How does a small helical protein cover a greasy surface that is fringed with charges? That is the problem posed by this site on a beta-ketoacyl-[acyl-carrier-protein] synthase III N-terminal domain-containing protein from Actinomycetes, where methionines and valines lie among arginines and acidic side chains. All structures and effects described here come from computation, not experiment.

The target sequence is: MTNAAYLHSIGWAHGERRSFLDELGADSSIRTRTAQEGIEHYYQAHCAPWQLAQRAAAVSMDRAGLTAQDLDLILYSTESTDLRTDISKDPNRFAESIGATVTPCFAVTGNVCANFGAALAVARNAVRLGEHRTVLIVTTDIWDERPRLVDAGTCLMSDAAAAAIVSLDVSGTGWRIGRITPAVDHGMHAVDPGVDTMHMVRGTVAGVQRAFRGFFTDASAADYDHLVCGNLGDTVIQMFARVGGFEKTPVLRQTAANGHCLAADVLVNLDTFSSDMADGARVMAVSSGHNYWTCIDLTVVREAVA

The starting binder, a 73-residue minibinder, is: DEDEEYEKKLFKKQKKIIDNGDDDEYPEVLRMDYFKFILEKFLENMDDLDDEKWDEIYKKGIKYLKEKEKELK

Folding the sequences together gives this model.
């Protein structure tokens, strides 16, 4: 009664590339510390988030060989807060811009950088239950005029959108979607990392521990060939790997190259490193934010060449 | 307690300086260094971690902050 669901056909778009380190003075102590965390570049977009999303979706749909008429459901994920954002209208603008004028489209929000994991769970279940055959996920985030280096220098916020197809079948390379296990601590919304550092660290560690503990009931890190994370600073990435038991597994992310593109990071990193993943390889993807940590089981599927 | 009040007072004061638009990097640098210090102490102790070990890590963190404040002067 349930189908397999596959993630595939990733596309993304981003703003103008900027070197954060070059924006700082040569004698800047912030520059030194930022570089030590493996942080360097970010993207700056000057369009509306739904326009960036349209560009990412065009790439994804082209790779999938799909038109708007093939889509049964669209999940529009954003946490953009600037004045160019209208959460009630932007999903409609996006759907119309890709020609999907009558396809159901709704927003996925509230999990910030972890929105991808939430959107993926919805799409997977819709496909598994036969409610929808072909779902488009798009994440789009533009970090307005706020300072981009946040969370005690562990994140450099960056403007990008990513899109992917979740469907019954895969063409080319994709991932069979397995278990998705969220952990959440809503109380973390009230923790200001700029003021209460110890609570921030302790709460984050506990959240990551719960996420992996909830996931690893019948499996362990040893069952995975790859770990994909968001584009976070090296110290935080080491913590994720250590808590999860992934000390021997390189963490796949692009922190220096792309900055932290919020929910888009995991999709972009899956796409970039996909050619390094063998058919049947097991991938742990972690979609995380300030108060939400989601472990995602993925298995690489490569369509056989005839 | 007294150490918790010290940390919060210190960073509340520094947040006010940042919000007032001061170009001094020291407030942010201190926050970056403290975050890294605490997280690295967690990594050193994670196999034996309990509330007592967290308290020890916190005390080391406060000592670190007090030493860094002295260096500012």
């Amino acid at each position: 009664m349930t189908n397999a669901a596959y993630l595939h056909s990733i596309g993304w778009a981003h703003g103008e590339r900027r070197s954060f380190l070059d924006e700082l003075g040569a004698d800047s102590s912030i520059r030194t510390r930022t570089a030590q965390e493996g942080i360097e570049h970010y993207y700056q977009a000057h369009c509306a988030p739904w326009q960036l999303a349209q560009r990412a979706a065009a790439v994804s749909m082209d790779r999938a060989g799909l038109t708007a008429q093939d889509l049964d459901l669209i999940l529009y994920s954003t946490e953009s807060t600037d004045l160019r954002t209208d959460i009630s209208k932007d999903p409609n603008r996006f759907a119309e811009s890709i020609g999907a004028t009558v396809t159901p489209c709704f927003a996925v929000t509230g999990n910030v950088c972890a929105n991808f994991g939430a959107a993926l769970a919805v799409a997977r279940n819709a496909v598994r239950l036969g409610e929808h055959r072909t779902v488009l996920i798009v994440t789009t985030d533009i970090w307005d005029e706020r300072p981009r280096l946040v969370d005690a220098g562990t994140c450099l916020m960056s403007d990008a959108a990513a899109a992917a197809i979740v469907s019954l079948d895969v063409s080319g390379t994709g991932w069979r979607i397995g278990r998705i296990t969220p952990a959440v601590d809503h109380g973390m919304h009230a923790v200001d990392p700029g003021v209460d550092t110890m609570h921030m660290v302790r709460g984050t560690v506990a959240g990551v521990q719960r996420a992996f503990r909830g996931f690893f009931t019948d499996a362990s890190a040893a069952d995975y060939d790859h770990l994909v994370c968001g584009n976070l600073g090296d110290t935080v990435i080491q913590m994720f790997a250590r808590v999860g038991g992934f000390e021997k597994t390189p963490v796949l992310r692009q922190t220096a190259a792309n900055g932290h593109c919020l929910a888009a990071d995991v999709l972009v990193n899956l796409d970039t490193f996909s050619s390094d993943m063998a058919d049947g390889a097991r991938v742990m993807a972690v979609s995380s934010g300030h108060n939400y940590w989601t472990c995602i089981d993925l298995t690489v599927v490569r369509e056989a060449v005839a | 307690d007294e150490d918790e009040e010290y940390e919060k007072k210190l960073f509340k004061k520094q947040k006010k300086i940042i919000d007032n638009g001061d170009d001094d990097e020291y407030p942010e640098v201190l926050r970056m260094d403290y975050f890294k210090f605490i997280l690295e102490k967690f990594l050193e102790n994670m196999d034996d971690l309990d509330d007592e070990k967290w308290d020890e890590i916190y005390k080391k963190g406060i000592k670190y902050l007090k030493e860094k404040e002295k260096e500012l002067k």

Each candidate adds mutations to the running best, initially this starting binder, and is compared with it.

Suppose L39F and F42P go into the binder's second helix. What happens to binding?

Predicted binding stays about level. F42 lies against target V205, M239 and V243, whereas proline makes no lasting contact and generally strains a helix. The larger F39 reaches target V201 and V205, which may compensate. Neither mutation is kept.

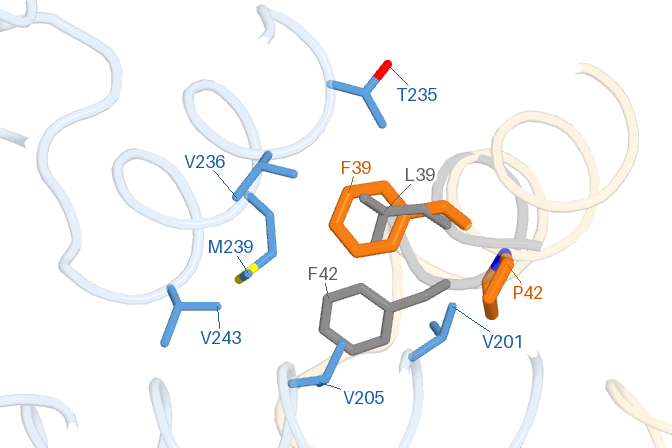
L39F and F42P near target V201, V205, M239 and V243, with old side chains gray, new ones orange and target residues blue. These views use one predicted model apiece and draw its polar contacts as dashes; only those that persist from model to model count as bonds in the text.

What do R31Y and M32E do to binding?

They greatly weaken predicted binding and are dropped. In helix 2, Y31 loses the arginine's hydrogen bond to the backbone of target G194, E32 loses the methionine's contacts with target I30 and G153, and the binder shifts position. Pressing a carboxylate into a methionine's place is plausibly costly, though either mutation could contribute.

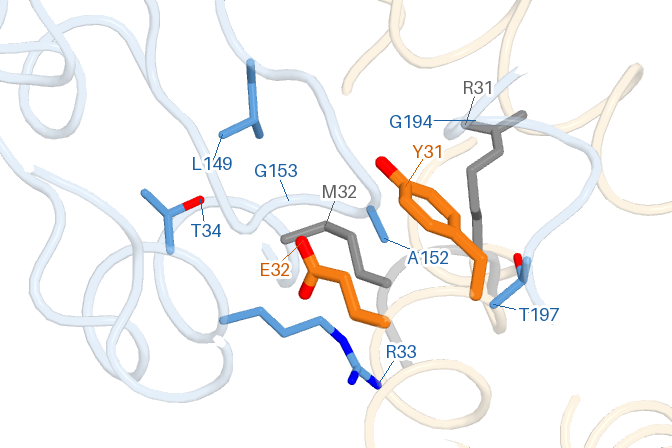
M32E and R31Y beside target R33, A152, G153 and G194.

Is the candidate with R31Y and L43M better, worse or tied?

It is a predicted tie, so the running best stands. This time Y31 rests on target A152, P193, G194 and T197 and hydrogen-bonds to the P193 backbone. Farther along helix 2, M43 keeps the leucine's contacts and adds target Q238. Since tyrosine can fit at 31, M32E is the likelier cause of the previous loss.

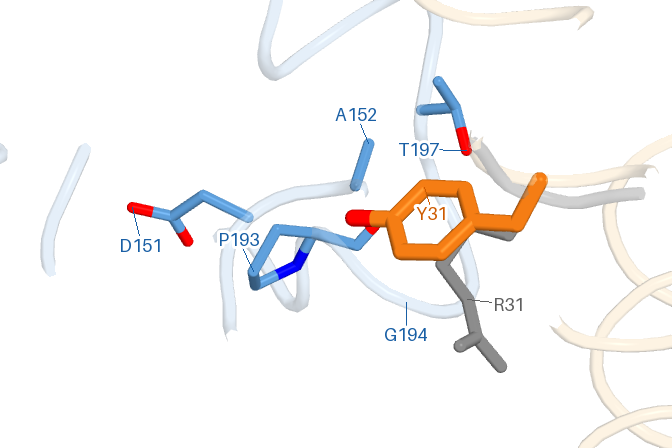
R31Y among target A152, P193, G194 and T197.

If I38L and K41I are introduced, what happens to binding?

Computed binding hardly moves, and neither is kept. In helix 2, L38 covers target M198 and V201 as isoleucine does, and also meets T197. Binder position 41 has no persistent partner on the target with either side chain.

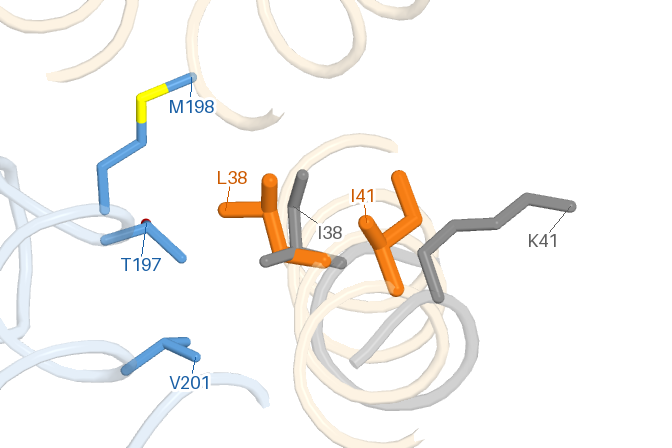
I38L and K41I with target T197, M198 and V201.

What does pairing R31Y with E40K do to binding?

Nothing notable is predicted, and the running best stays. Y31 again bonds to the backbone of target P193. The charge reversal at 40 probably matters little because this helix 2 position does not consistently touch the target.

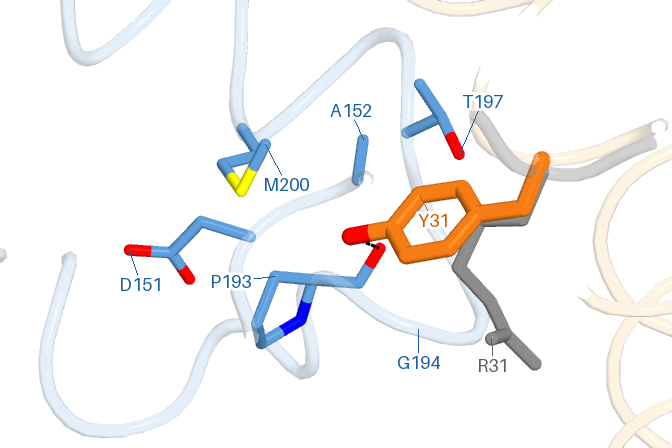
R31Y beside target A152, P193, G194 and T197.

Better, worse or a tie for F11Y with D33E?

The prediction is a tie, and both are set aside. Y11 in helix 1 adds target G194 to its contact with V195, and E33 in helix 2 preserves the salt bridge to target R33. Binder E7 loses its hydrogen bonds to the target backbone, perhaps offsetting any gain.

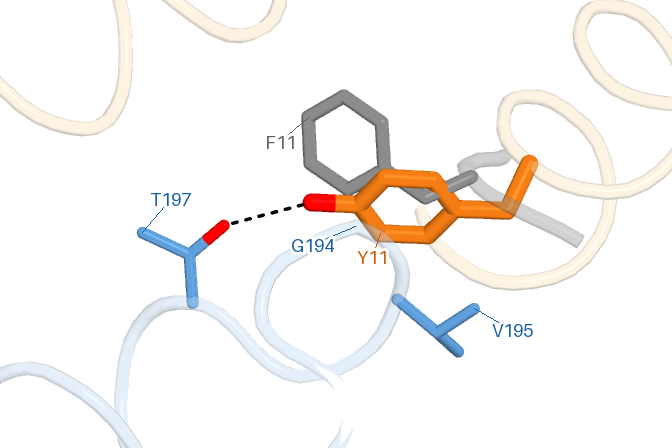
F11Y near target G194, V195 and T197.

Suppose F35I and D51S go in. What happens to binding?

Modelled binding stays put, so neither carries forward. The smaller I35 in helix 2 retains target A152, T197 and V201 but lets go of T154 and V236. S51 in helix 3 gives up a salt bridge to target R202. The contacts do not explain why these losses cost so little.

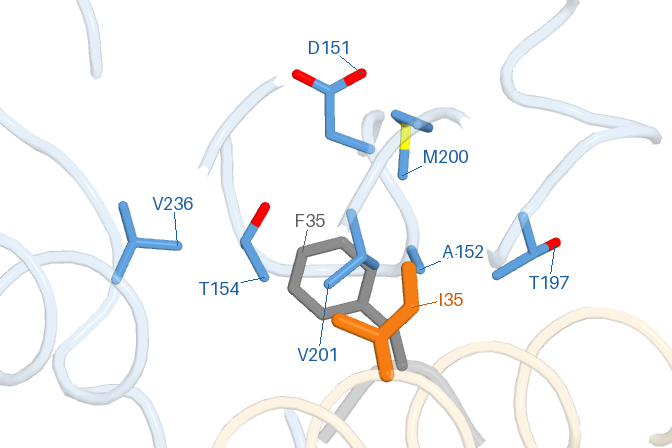
F35I among target A152, T154, T197, V201 and V236.

What do E28Q and Y58F do to binding?

They strengthen predicted binding, and this candidate becomes the running best. Q28 in helix 2 still leans on target I30, and F58 in helix 3 on target M198. Shedding a charge and a hydroxyl beside these nonpolar partners may make burial cheaper, but the two effects cannot be separated.

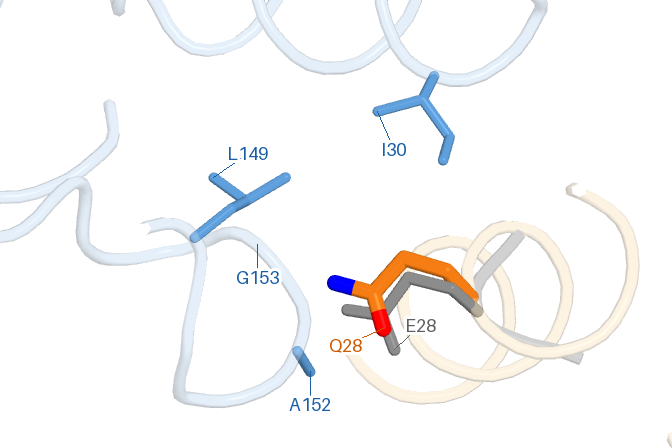
E28Q near target I30, L149 and A152.

Is the candidate adding E4Y and F11M better, worse or tied?

It is predicted to be better and becomes the running best. In helix 1, E4 has no stable target contact, while Y4 reaches target M198 and H199. M11 takes over the phenylalanine's contact with target V195. The gain could reflect new packing, less negative charge near target D196, or methionine's flexibility.

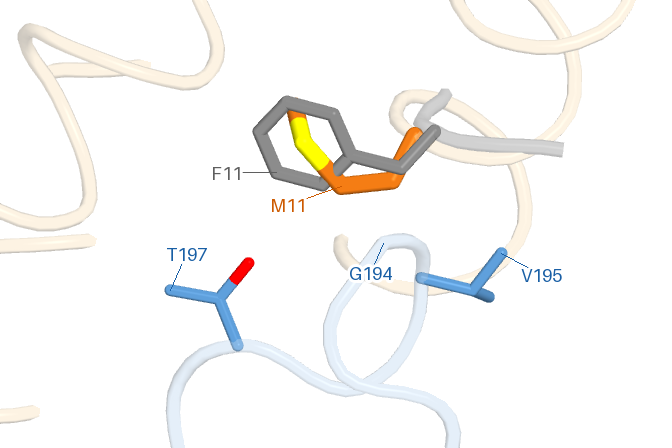
F11M beside target G194, V195 and T197.

If Y4L and K12L follow, what happens to binding?

Binding is expected to stay much the same, and neither is adopted. L4 loses touch with target M198 and H199, while L12, also in helix 1, sits on target V195 as lysine does. Unless L12 compensates, the tyrosine's packing seems dispensable.

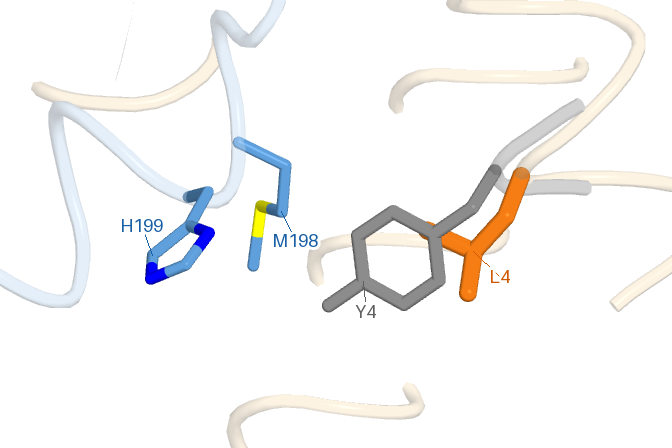
Y4L with target M198 and H199.

What do Y4E and F58R do to binding?

They weaken computed binding and are discarded. E4 trades the tyrosine's packing for a position near the like charge of target D196, which binder E7 now also approaches. R58 still touches target M198 but brings a charge to that nonpolar side chain. Either mismatch could account for the decline.

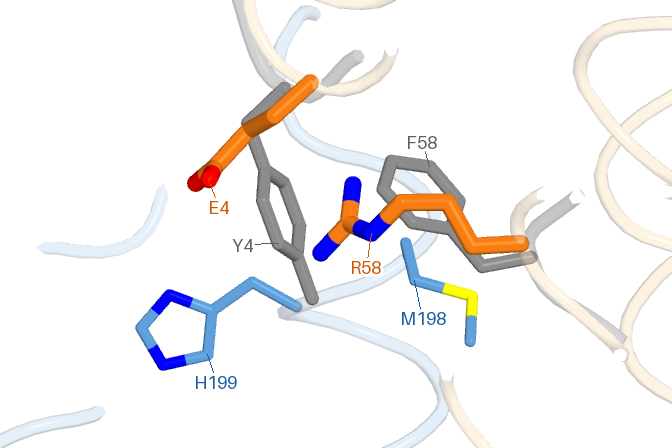
Y4E and F58R near target M198 and H199.

Better, worse or a tie for E25H with I38M?

The prediction is far worse, so the running best stands. In helix 2, E25 hydrogen-bonds to target S28 and the S29 backbone, whereas histidine keeps only the contact with target I30. M38 holds target V201 but loses M198. Losing a carboxylate suited to those hydrogen-bond donors probably hurts, and the reduced packing may too.

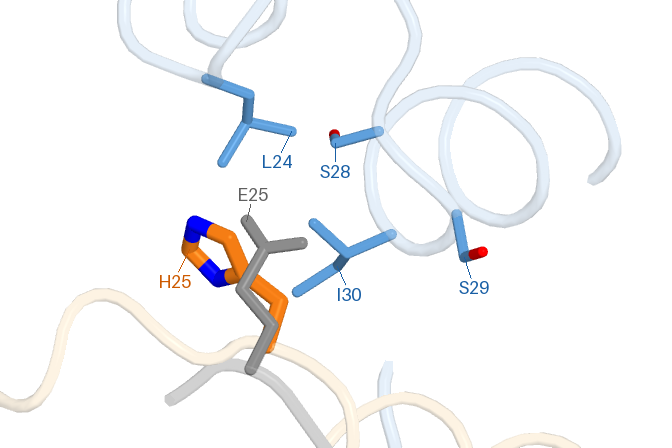
E25H beside target S28, S29 and I30.

Suppose E7H and Q28L go in. What happens to binding?

Predicted binding falls sharply, and both are dropped. E7 in helix 1 touches target T197 and hydrogen-bonds to the M198 backbone, while H7 lies against target D196 instead. Binder Y4 also loses its packing, and binder R31 its bond to target G194. L28 still meets target I30, so suspicion falls mainly on E7H, without proof.

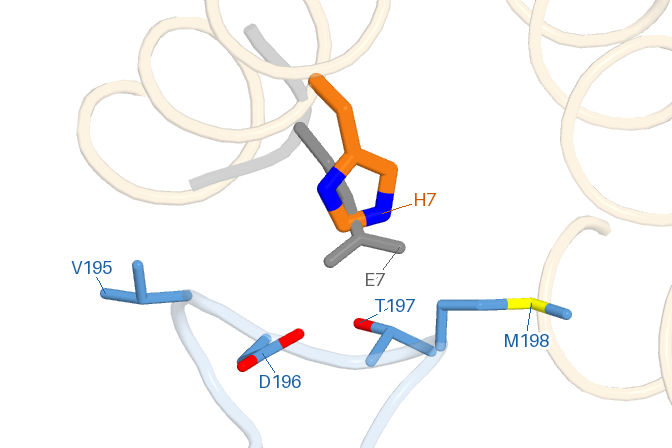
E7H near target D196, T197 and M198.

What do R31E and M46F do to binding?

Modelled binding holds steady, and neither is retained. E31 loses the backbone bond to target G194 and sits near the like charge of target D192. F46, in a binder loop, covers target R242 and V243 as methionine does. New salt bridges, from binder K15 to target D192 and binder D47 to target R242, may balance the cost.

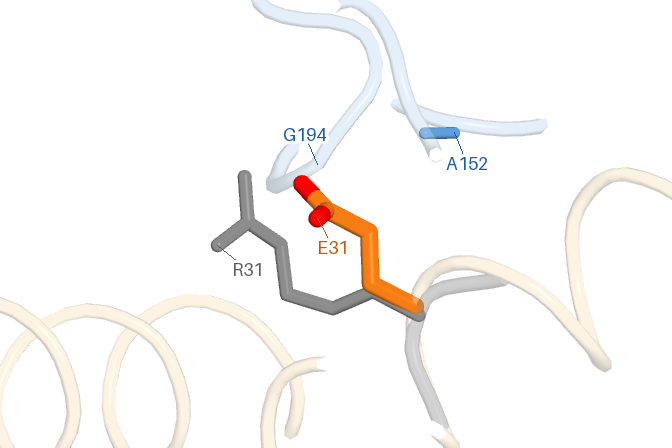
R31E beside target A152 and G194.

Is the candidate with Y34Q and I38V better, worse or tied?

It is predicted to be worse and is not kept. In helix 2, Q34 maintains contact with target T197 and adds a hydrogen bond, but the shorter V38 no longer reaches target M198. Binder E7 also loses its bond to that residue's backbone. A looser hold around target M198 is a plausible cause, though removing the aromatic ring may contribute.

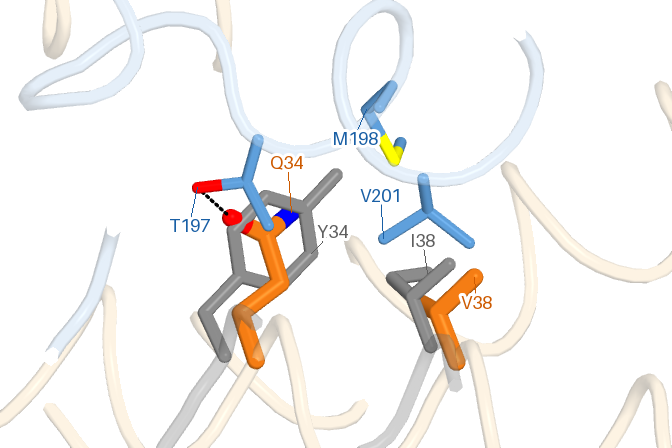
Y34Q and I38V with target T197, M198 and V201.

Which design is best overall?

It is the one carrying E4Y, F11M, E28Q and Y58F, predicted to be far better than the start, with a confidently modelled interface.

Its sequence is: DEDYEYEKKLMKKQKKIIDNGDDDEYPQVLRMDYFKFILEKFLENMDDLDDEKWDEIFKKGIKYLKEKEKELK

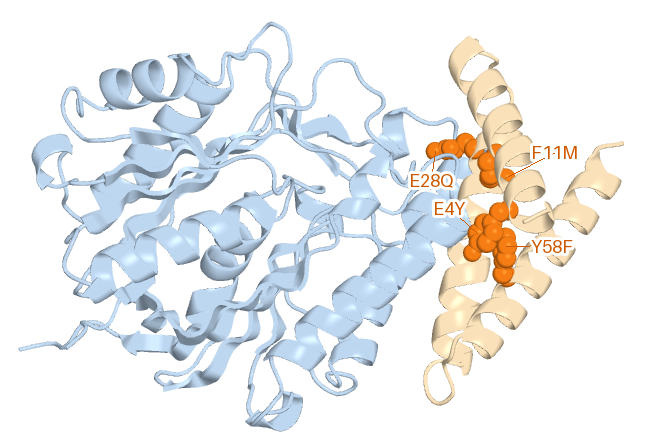
The final complex, with the target pale blue, the binder pale orange and the side chains that differ from the start as orange spheres.

What, then, does this target want from a binder?

The predictions favor nonpolar coverage held in place by well-positioned hydrogen bonds. Binder F35, I38, L39, F42 and L43 line the surface around target V201, V205 and M239, although several of these accept substitutions. Target M198 is best served by isoleucine or leucine at binder position 38, alongside W54 and F58. The favored designs also keep methionine at 32 and glutamates at 7 and 25, where the carboxylates can bond to the target backbone. Uncharged residues appear preferable at binder positions 4 and 28, while 31, 40 and 41 seem permissive.

The predictions disfavor glutamate at binder positions 4 and 32, arginine at 58, histidine at 7 or 25, and side chains at 38 that lose touch with target M198. Because the mutations come in pairs, each of these preferences remains an inference.